The target is a DUF1566 domain-containing protein from Polaromonas sp. CF318.

Target sequence: MTAPAYNFNGRWGEYDQNVIGAQSRTDGVANTIAMAEAGSEIALKVLHLDFDGLKDLFIPSQTQLQHAYAVAPECFEKTGWYWSSTQGSRYNAFVQHFEYGCSDWLLKASEFRVRAFRAIPL

Starting nanobody, numbered sequentially like the target rather than by an antibody scheme: EVQLVESGGGLVQPGGSLRLSCAASGGTISNTIIGWFRQAPGKEREFVAAIKPKVDDTAYADSVKGRFTISADNSKNTAYLQMNSLKPEDTAVYYCAKENPYDGGDWGQGTLVTVSS

Every structure here is predicted, and every binding outcome is inferred from those predictions, with nothing measured.

The first variant is A50V/D57M, both in the binder's CDR2. A50 rests against target Y15 and L107. D57 lies against target L106 and L107 and hydrogen-bonds to the L107 backbone and to S110. The short version for A50V/D57M: likely much worse binding. No reliable complex is predicted. Valine may crowd a tight spot, and methionine cannot replace the aspartate's hydrogen bonds, but the pairing hides which matters more. The starting design remains the reference, the best design so far.

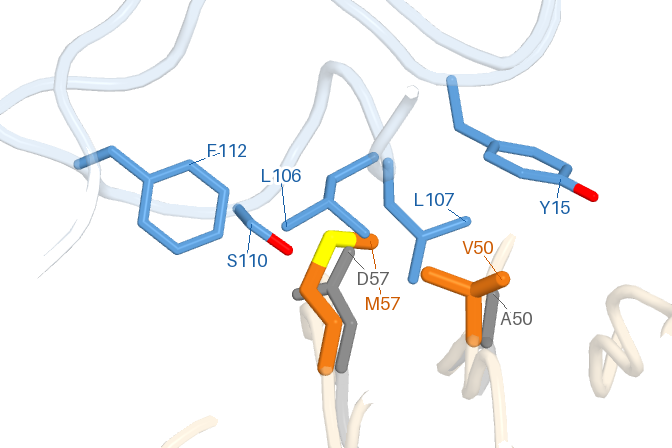
A50V/D57M laid onto the earlier pose near target Y15, L106, L107 and S110, with old side chains gray, new ones orange and target residues blue. In every panel, a dashed line is a polar contact in that particular model; the text counts only contacts that most of the models share.

D103N neutralizes a CDR3 aspartate that forms a salt bridge with target R90. Flag on D103N: possible no-op for affinity. N103 makes no persistent contact, while binder Y60 gains a backbone hydrogen bond to target R11. The salt bridge may be worth little, as is common for exposed ones, or the new bond may offset its loss. The reference stays.

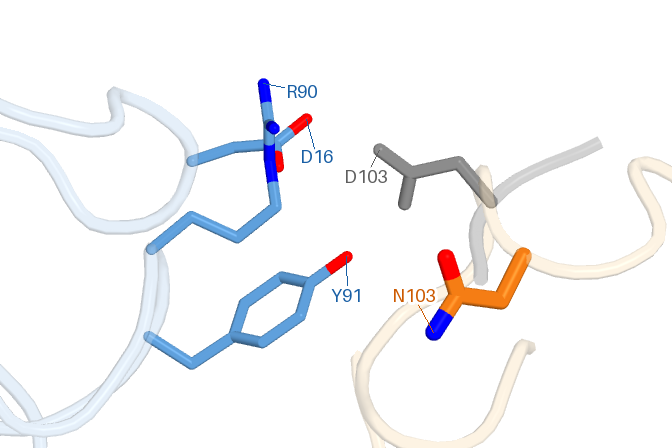
D103N with target D16, R90 and Y91.

T58N changes a CDR2 residue whose backbone hydrogen-bonds to target S110. Against the reference, the T58N variant ties on predicted affinity. N58 keeps that bond, although binder A59 loses contact with target L107. A main-chain bond can plausibly survive the exchange of one small polar side chain for another. The mutation is not kept.

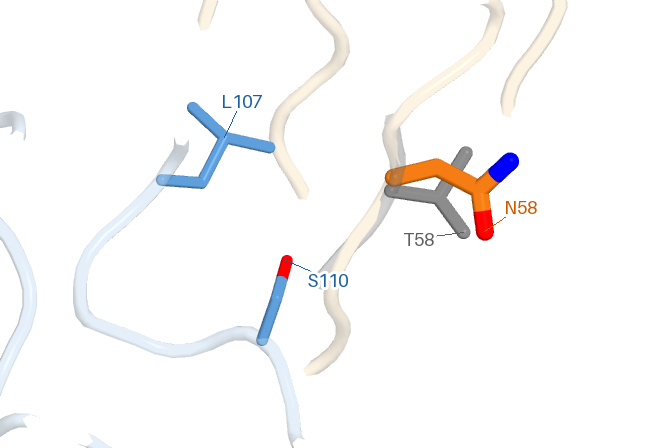
T58N with target L107 and S110.

G105A adds a methyl group to a CDR3 glycine that has no lasting contact with the target. The short version for G105A: likely better binding. A105 only grazes target Y91, but binder I33 now meets that ring, and binder D103 gains contact with target S89 and a backbone hydrogen bond to R90. Binder A59 slips off target L107. Alanine restricts the backbone more than glycine, so it may settle CDR3 in a useful shape. This variant becomes the reference.

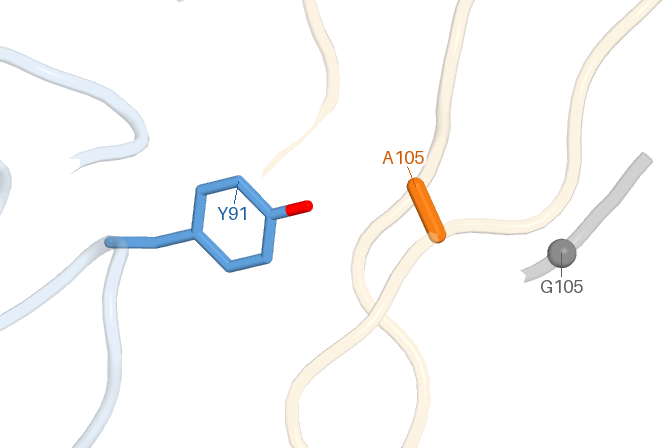
G105A beside target Y91, with the old binder laid onto the new pose.

D57N swaps acid for amide at the CDR2 position that lies against target L106 and L107 and bonds to the L107 backbone and S110. Flag on D57N: possible affinity gain. N57 keeps all these interactions. Binder K52 and A59 gain contact with target L107, and binder K65 recovers a salt bridge to target E111 seen at the start. Binder I33, F37 and A50 lose contact with target Y15, D16 and L107, respectively. A neutral amide is probably cheaper to bury beside leucines than a carboxylate. The reference now carries G105A/D57N.

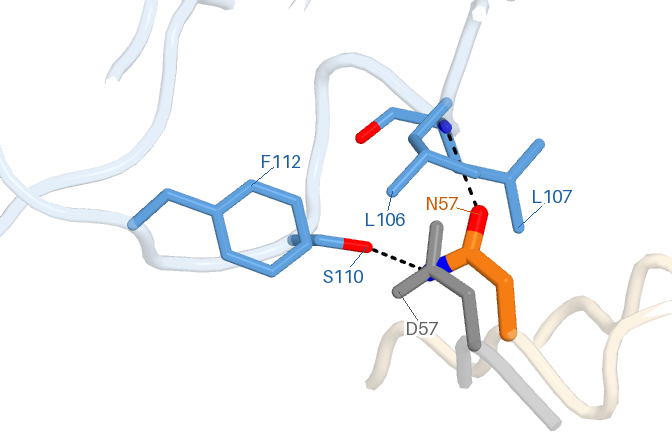
D57N with target L106, L107, S110 and F112.

N57I puts a branched hydrocarbon in place of that asparagine, with its leucine contacts and its bonds to target L107 and S110. Against the reference, the N57I variant loses on predicted affinity. I57 touches target F112 instead, and the hydrogen bonds are gone. Binder K52 and A59 leave target L107, and binder E99 loses a hydrogen bond to target Y15. New contacts elsewhere, including a salt bridge from binder R45 to target D16, do not compensate. Despite its greasy neighbors, this site seems to need a polar group. N57 stays.

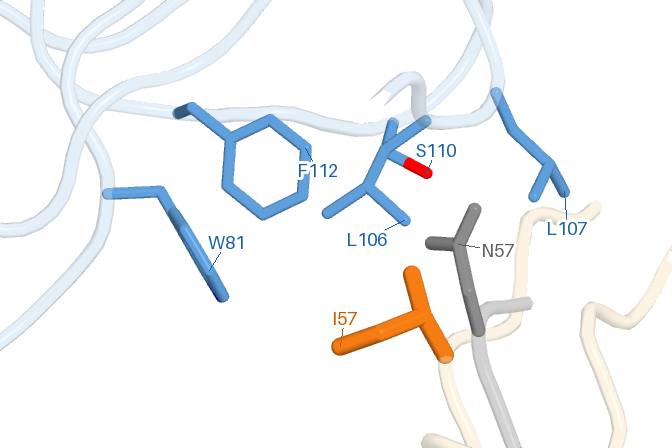
N57I with target W81, L106, L107, S110 and F112.

I51M alters a CDR2 residue that only brushes target L107. The short version for I51M: likely worse binding. M51 is just as marginal a contact. Binder I33 regains target Y15, while binder E99 loses its hydrogen bond to that tyrosine. Position 51 usually faces the nanobody core, so the effect may be indirect, and the local contacts do not explain it. The reference is unchanged.

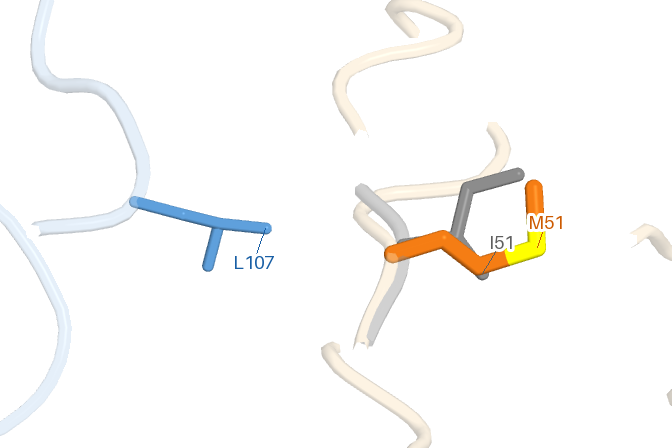
I51M beside target L107.

E99D shortens a CDR3 glutamate that, in the reference, both lies against and hydrogen-bonds to target Y15 and Y91. Flag on E99D: possible large affinity loss. D99 retains only a faint contact with Y91, and binder K52 comes away from target L107. The charge is the same, so the likely problem is reach: without that methylene, the side chain cannot span to the tyrosines. E99D is dropped.

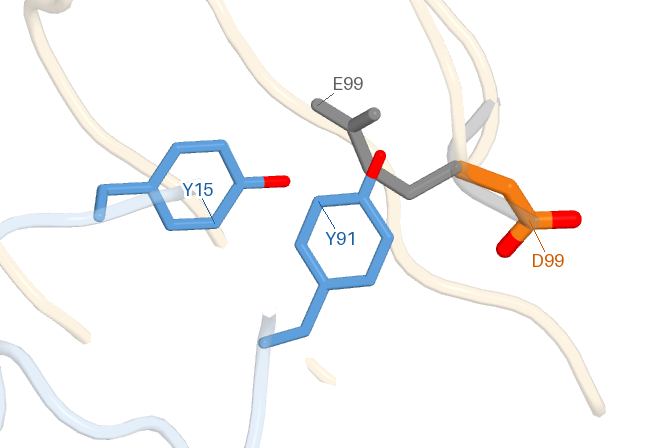
E99D with target Y15 and Y91.

T58Y places an aromatic ring on the CDR2 residue whose backbone bonds to target S110. Against the reference, the T58Y variant loses on predicted affinity. Y58 merely skims target L107 and S110, and the bond disappears. Binder K52 trades target L107 for a salt bridge with target D104, binder A59 also leaves L107, and binder E99 loses its bond to target Y15. Since asparagine was tolerated here, the bulkier ring may be displacing the backbone. T58 stays.

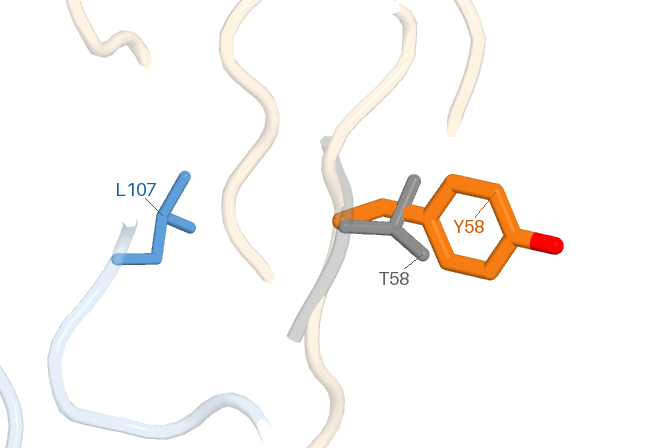
T58Y beside target L107.

N100W/D103E changes CDR3 in two places. In the reference, the N100 backbone hydrogen-bonds to target R90, which D103 touches only lightly. The short version for N100W/D103E: likely worse binding. Neither new residue holds a contact, and binder E99 again loses its bond to target Y15. Binder K65 moves away from the like charge of target R11, but that relief is not enough. The larger side chains may reshape the loop, though their effects cannot be separated. Neither is kept.

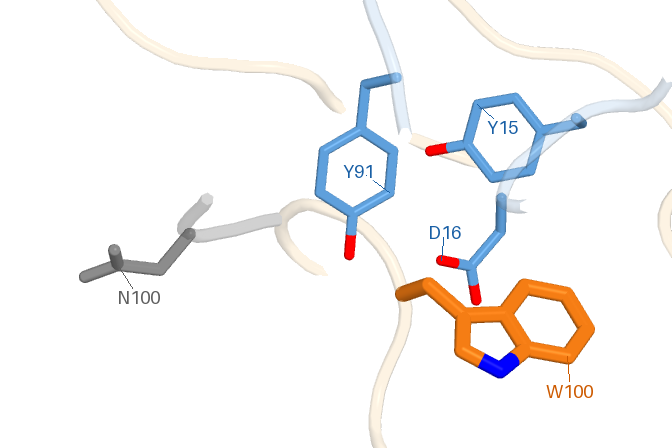
N100W near target Y15, D16 and Y91, with the old binder laid onto the new pose.

K52M/N57L makes two CDR2 residues hydrophobic. K52 hydrogen-bonds to the backbone of target W105 and leans on L107, while N57 lies along target L106 and L107 and bonds to the L107 backbone and S110. Flag on K52M/N57L: possible large affinity loss. The prediction gives no dependable binding mode. Neither replacement can make those side-chain bonds, which likely leaves the target's strand without its polar partners. This fits N57I, but does not establish the cost of K52M alone. The reference holds.

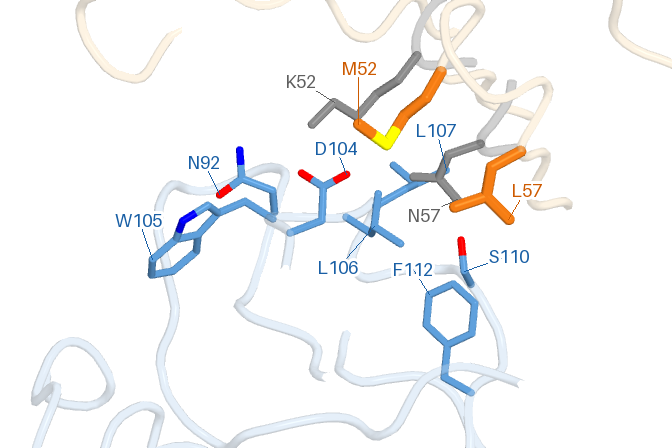
K52M/N57L with target D104, W105, L106, L107 and S110.

A50W/T58N enlarges the CDR2 alanine that sits against target Y15 and revisits the threonine whose backbone bonds to target S110. Against the reference, the A50W/T58N variant loses heavily on predicted affinity. No trustworthy placement emerges. T58N alone was neutral in the starting design, so suspicion falls on the tryptophan, which probably cannot fit the space an alanine fills. Both mutations are discarded.

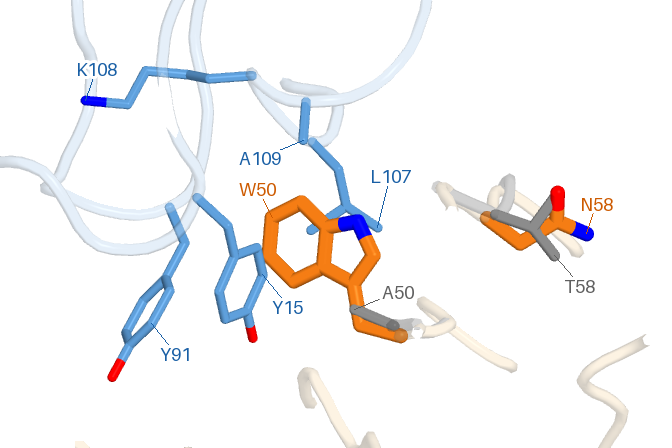
A50W/T58N laid onto the earlier pose near target Y15, Y91, L107 and A109.

I51P introduces proline at the CDR2 position that just reaches target L107. The short version for I51P: likely much worse binding. The complex is no longer predicted with confidence. So light a contact can hardly account for this. More likely, proline, with its constrained ring and missing backbone NH, distorts the strand that leads into K52 and the rest of CDR2. It is not carried forward.

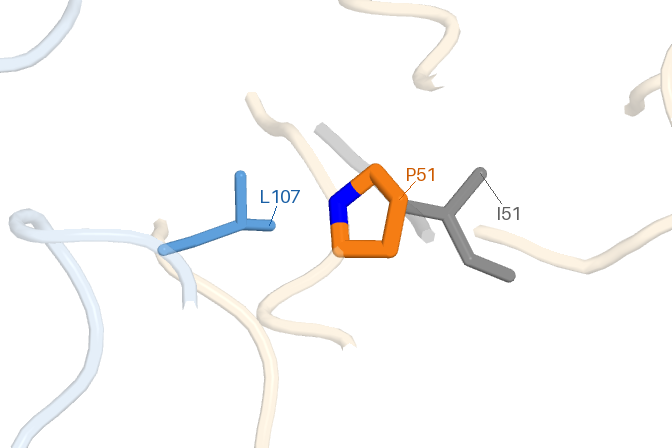
I51P laid onto the earlier pose beside target L107.

N57Y replaces the CDR2 asparagine that nestles against target L106 and L107 and bonds to the L107 backbone and S110. Flag on N57Y: possible large affinity loss. The variant finds no convincing position on the target. Tyrosine can hydrogen-bond, but its hydroxyl sits at the far end of a large ring, probably beyond the partners that aspartate and asparagine reach. The reference keeps N57.

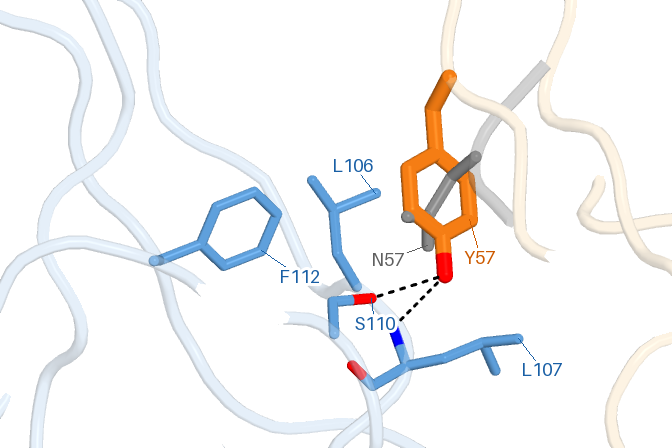
N57Y with target L106, L107, S110 and F112.

T58I keeps the branching of the CDR2 threonine, whose backbone bonds to target S110, but makes it larger and nonpolar. Against the reference, the T58I variant loses on predicted affinity. I58 only brushes target L107, and the S110 bond is lost. As with T58Y, binder K52 shifts to target D104, and both it and binder A59 leave target L107. The salt bridge from binder K65 to target E111 also goes. A small polar side chain seems to keep this backbone aligned. T58 is retained.

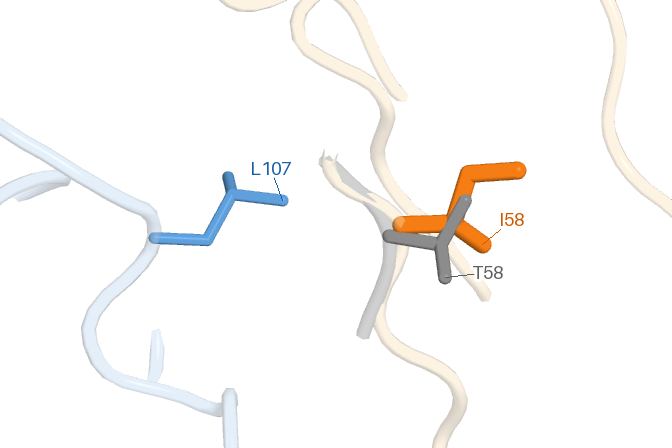
T58I beside target L107.

I51L/E99Q combines changes in CDR2 and CDR3. I51 is in slight contact with target L107, and E99 lies against and hydrogen-bonds to target Y15 and Y91. The short version for I51L/E99Q: likely better binding. L51 still only grazes L107. Q99 stays against both rings and keeps the bond to Y15, though not to Y91. Glutamine preserves the reach that aspartate lacked and may be easier to bury, while leucine may suit the core. Neither mutation was tested alone, so the credit belongs to the pair, which joins the reference.

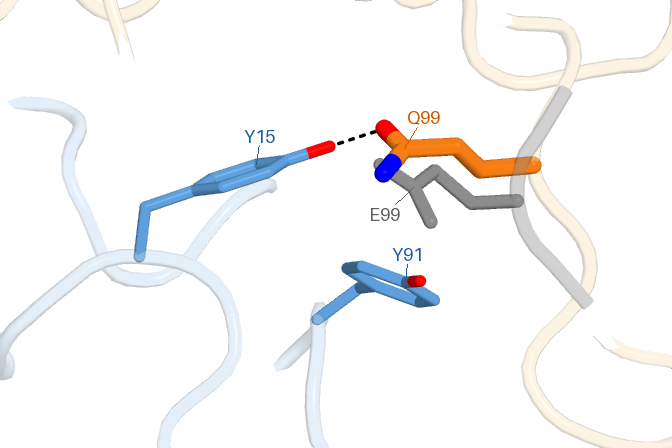
E99Q with target Y15 and Y91.

The best design overall is I51L/D57N/E99Q/G105A, with a confidently modelled interface and far better predicted binding than the start.

Final sequence: EVQLVESGGGLVQPGGSLRLSCAASGGTISNTIIGWFRQAPGKEREFVAALKPKVDNTAYADSVKGRFTISADNSKNTAYLQMNSLKPEDTAVYYCAKQNPYDGADWGQGTLVTVSS

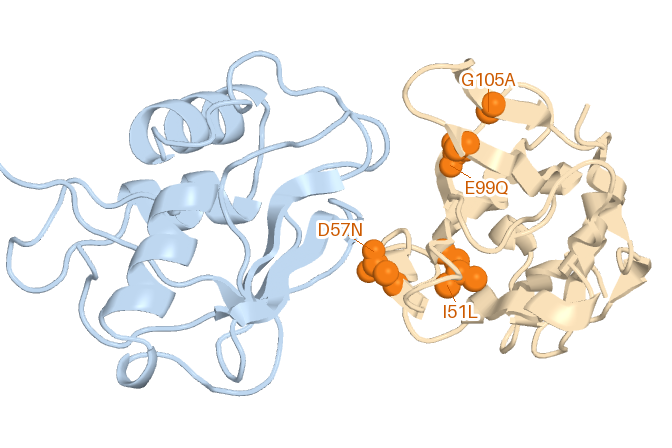
The whole final complex, with the target pale blue, the binder pale orange and side chains that differ from the start as orange spheres.

The predictions favor a binder that grips the target's W105 to S110 stretch with CDR2. Position 57 wants a short polar side chain, preferably asparagine, to bond with the L107 backbone and S110. A small polar residue at 58 preserves the backbone bond to S110. Binder K52 bonds to the W105 backbone and, with I33 and A59, covers target L107.

Target Y15 and Y91 form the other main anchor. Binder F37, F47 and A50 surround Y15, I33 and P101 meet Y91, and position 99 needs the length of glutamine or glutamate to engage both. Alanine is favored over glycine at binder 105, and leucine at 51 is supported only alongside Q99. Binder D62 and K65 pair with target R11 and E111 but were never mutated, while the charge on binder D103 appears dispensable.

The predictions argue against hydrophobic or aromatic residues at binder 57 and 58, methionine or proline at 51, and a shortened side chain at 99. Enlarging A50, removing the K52 amine and enlarging N100 and D103 also look risky, although those changes were only tried in pairs.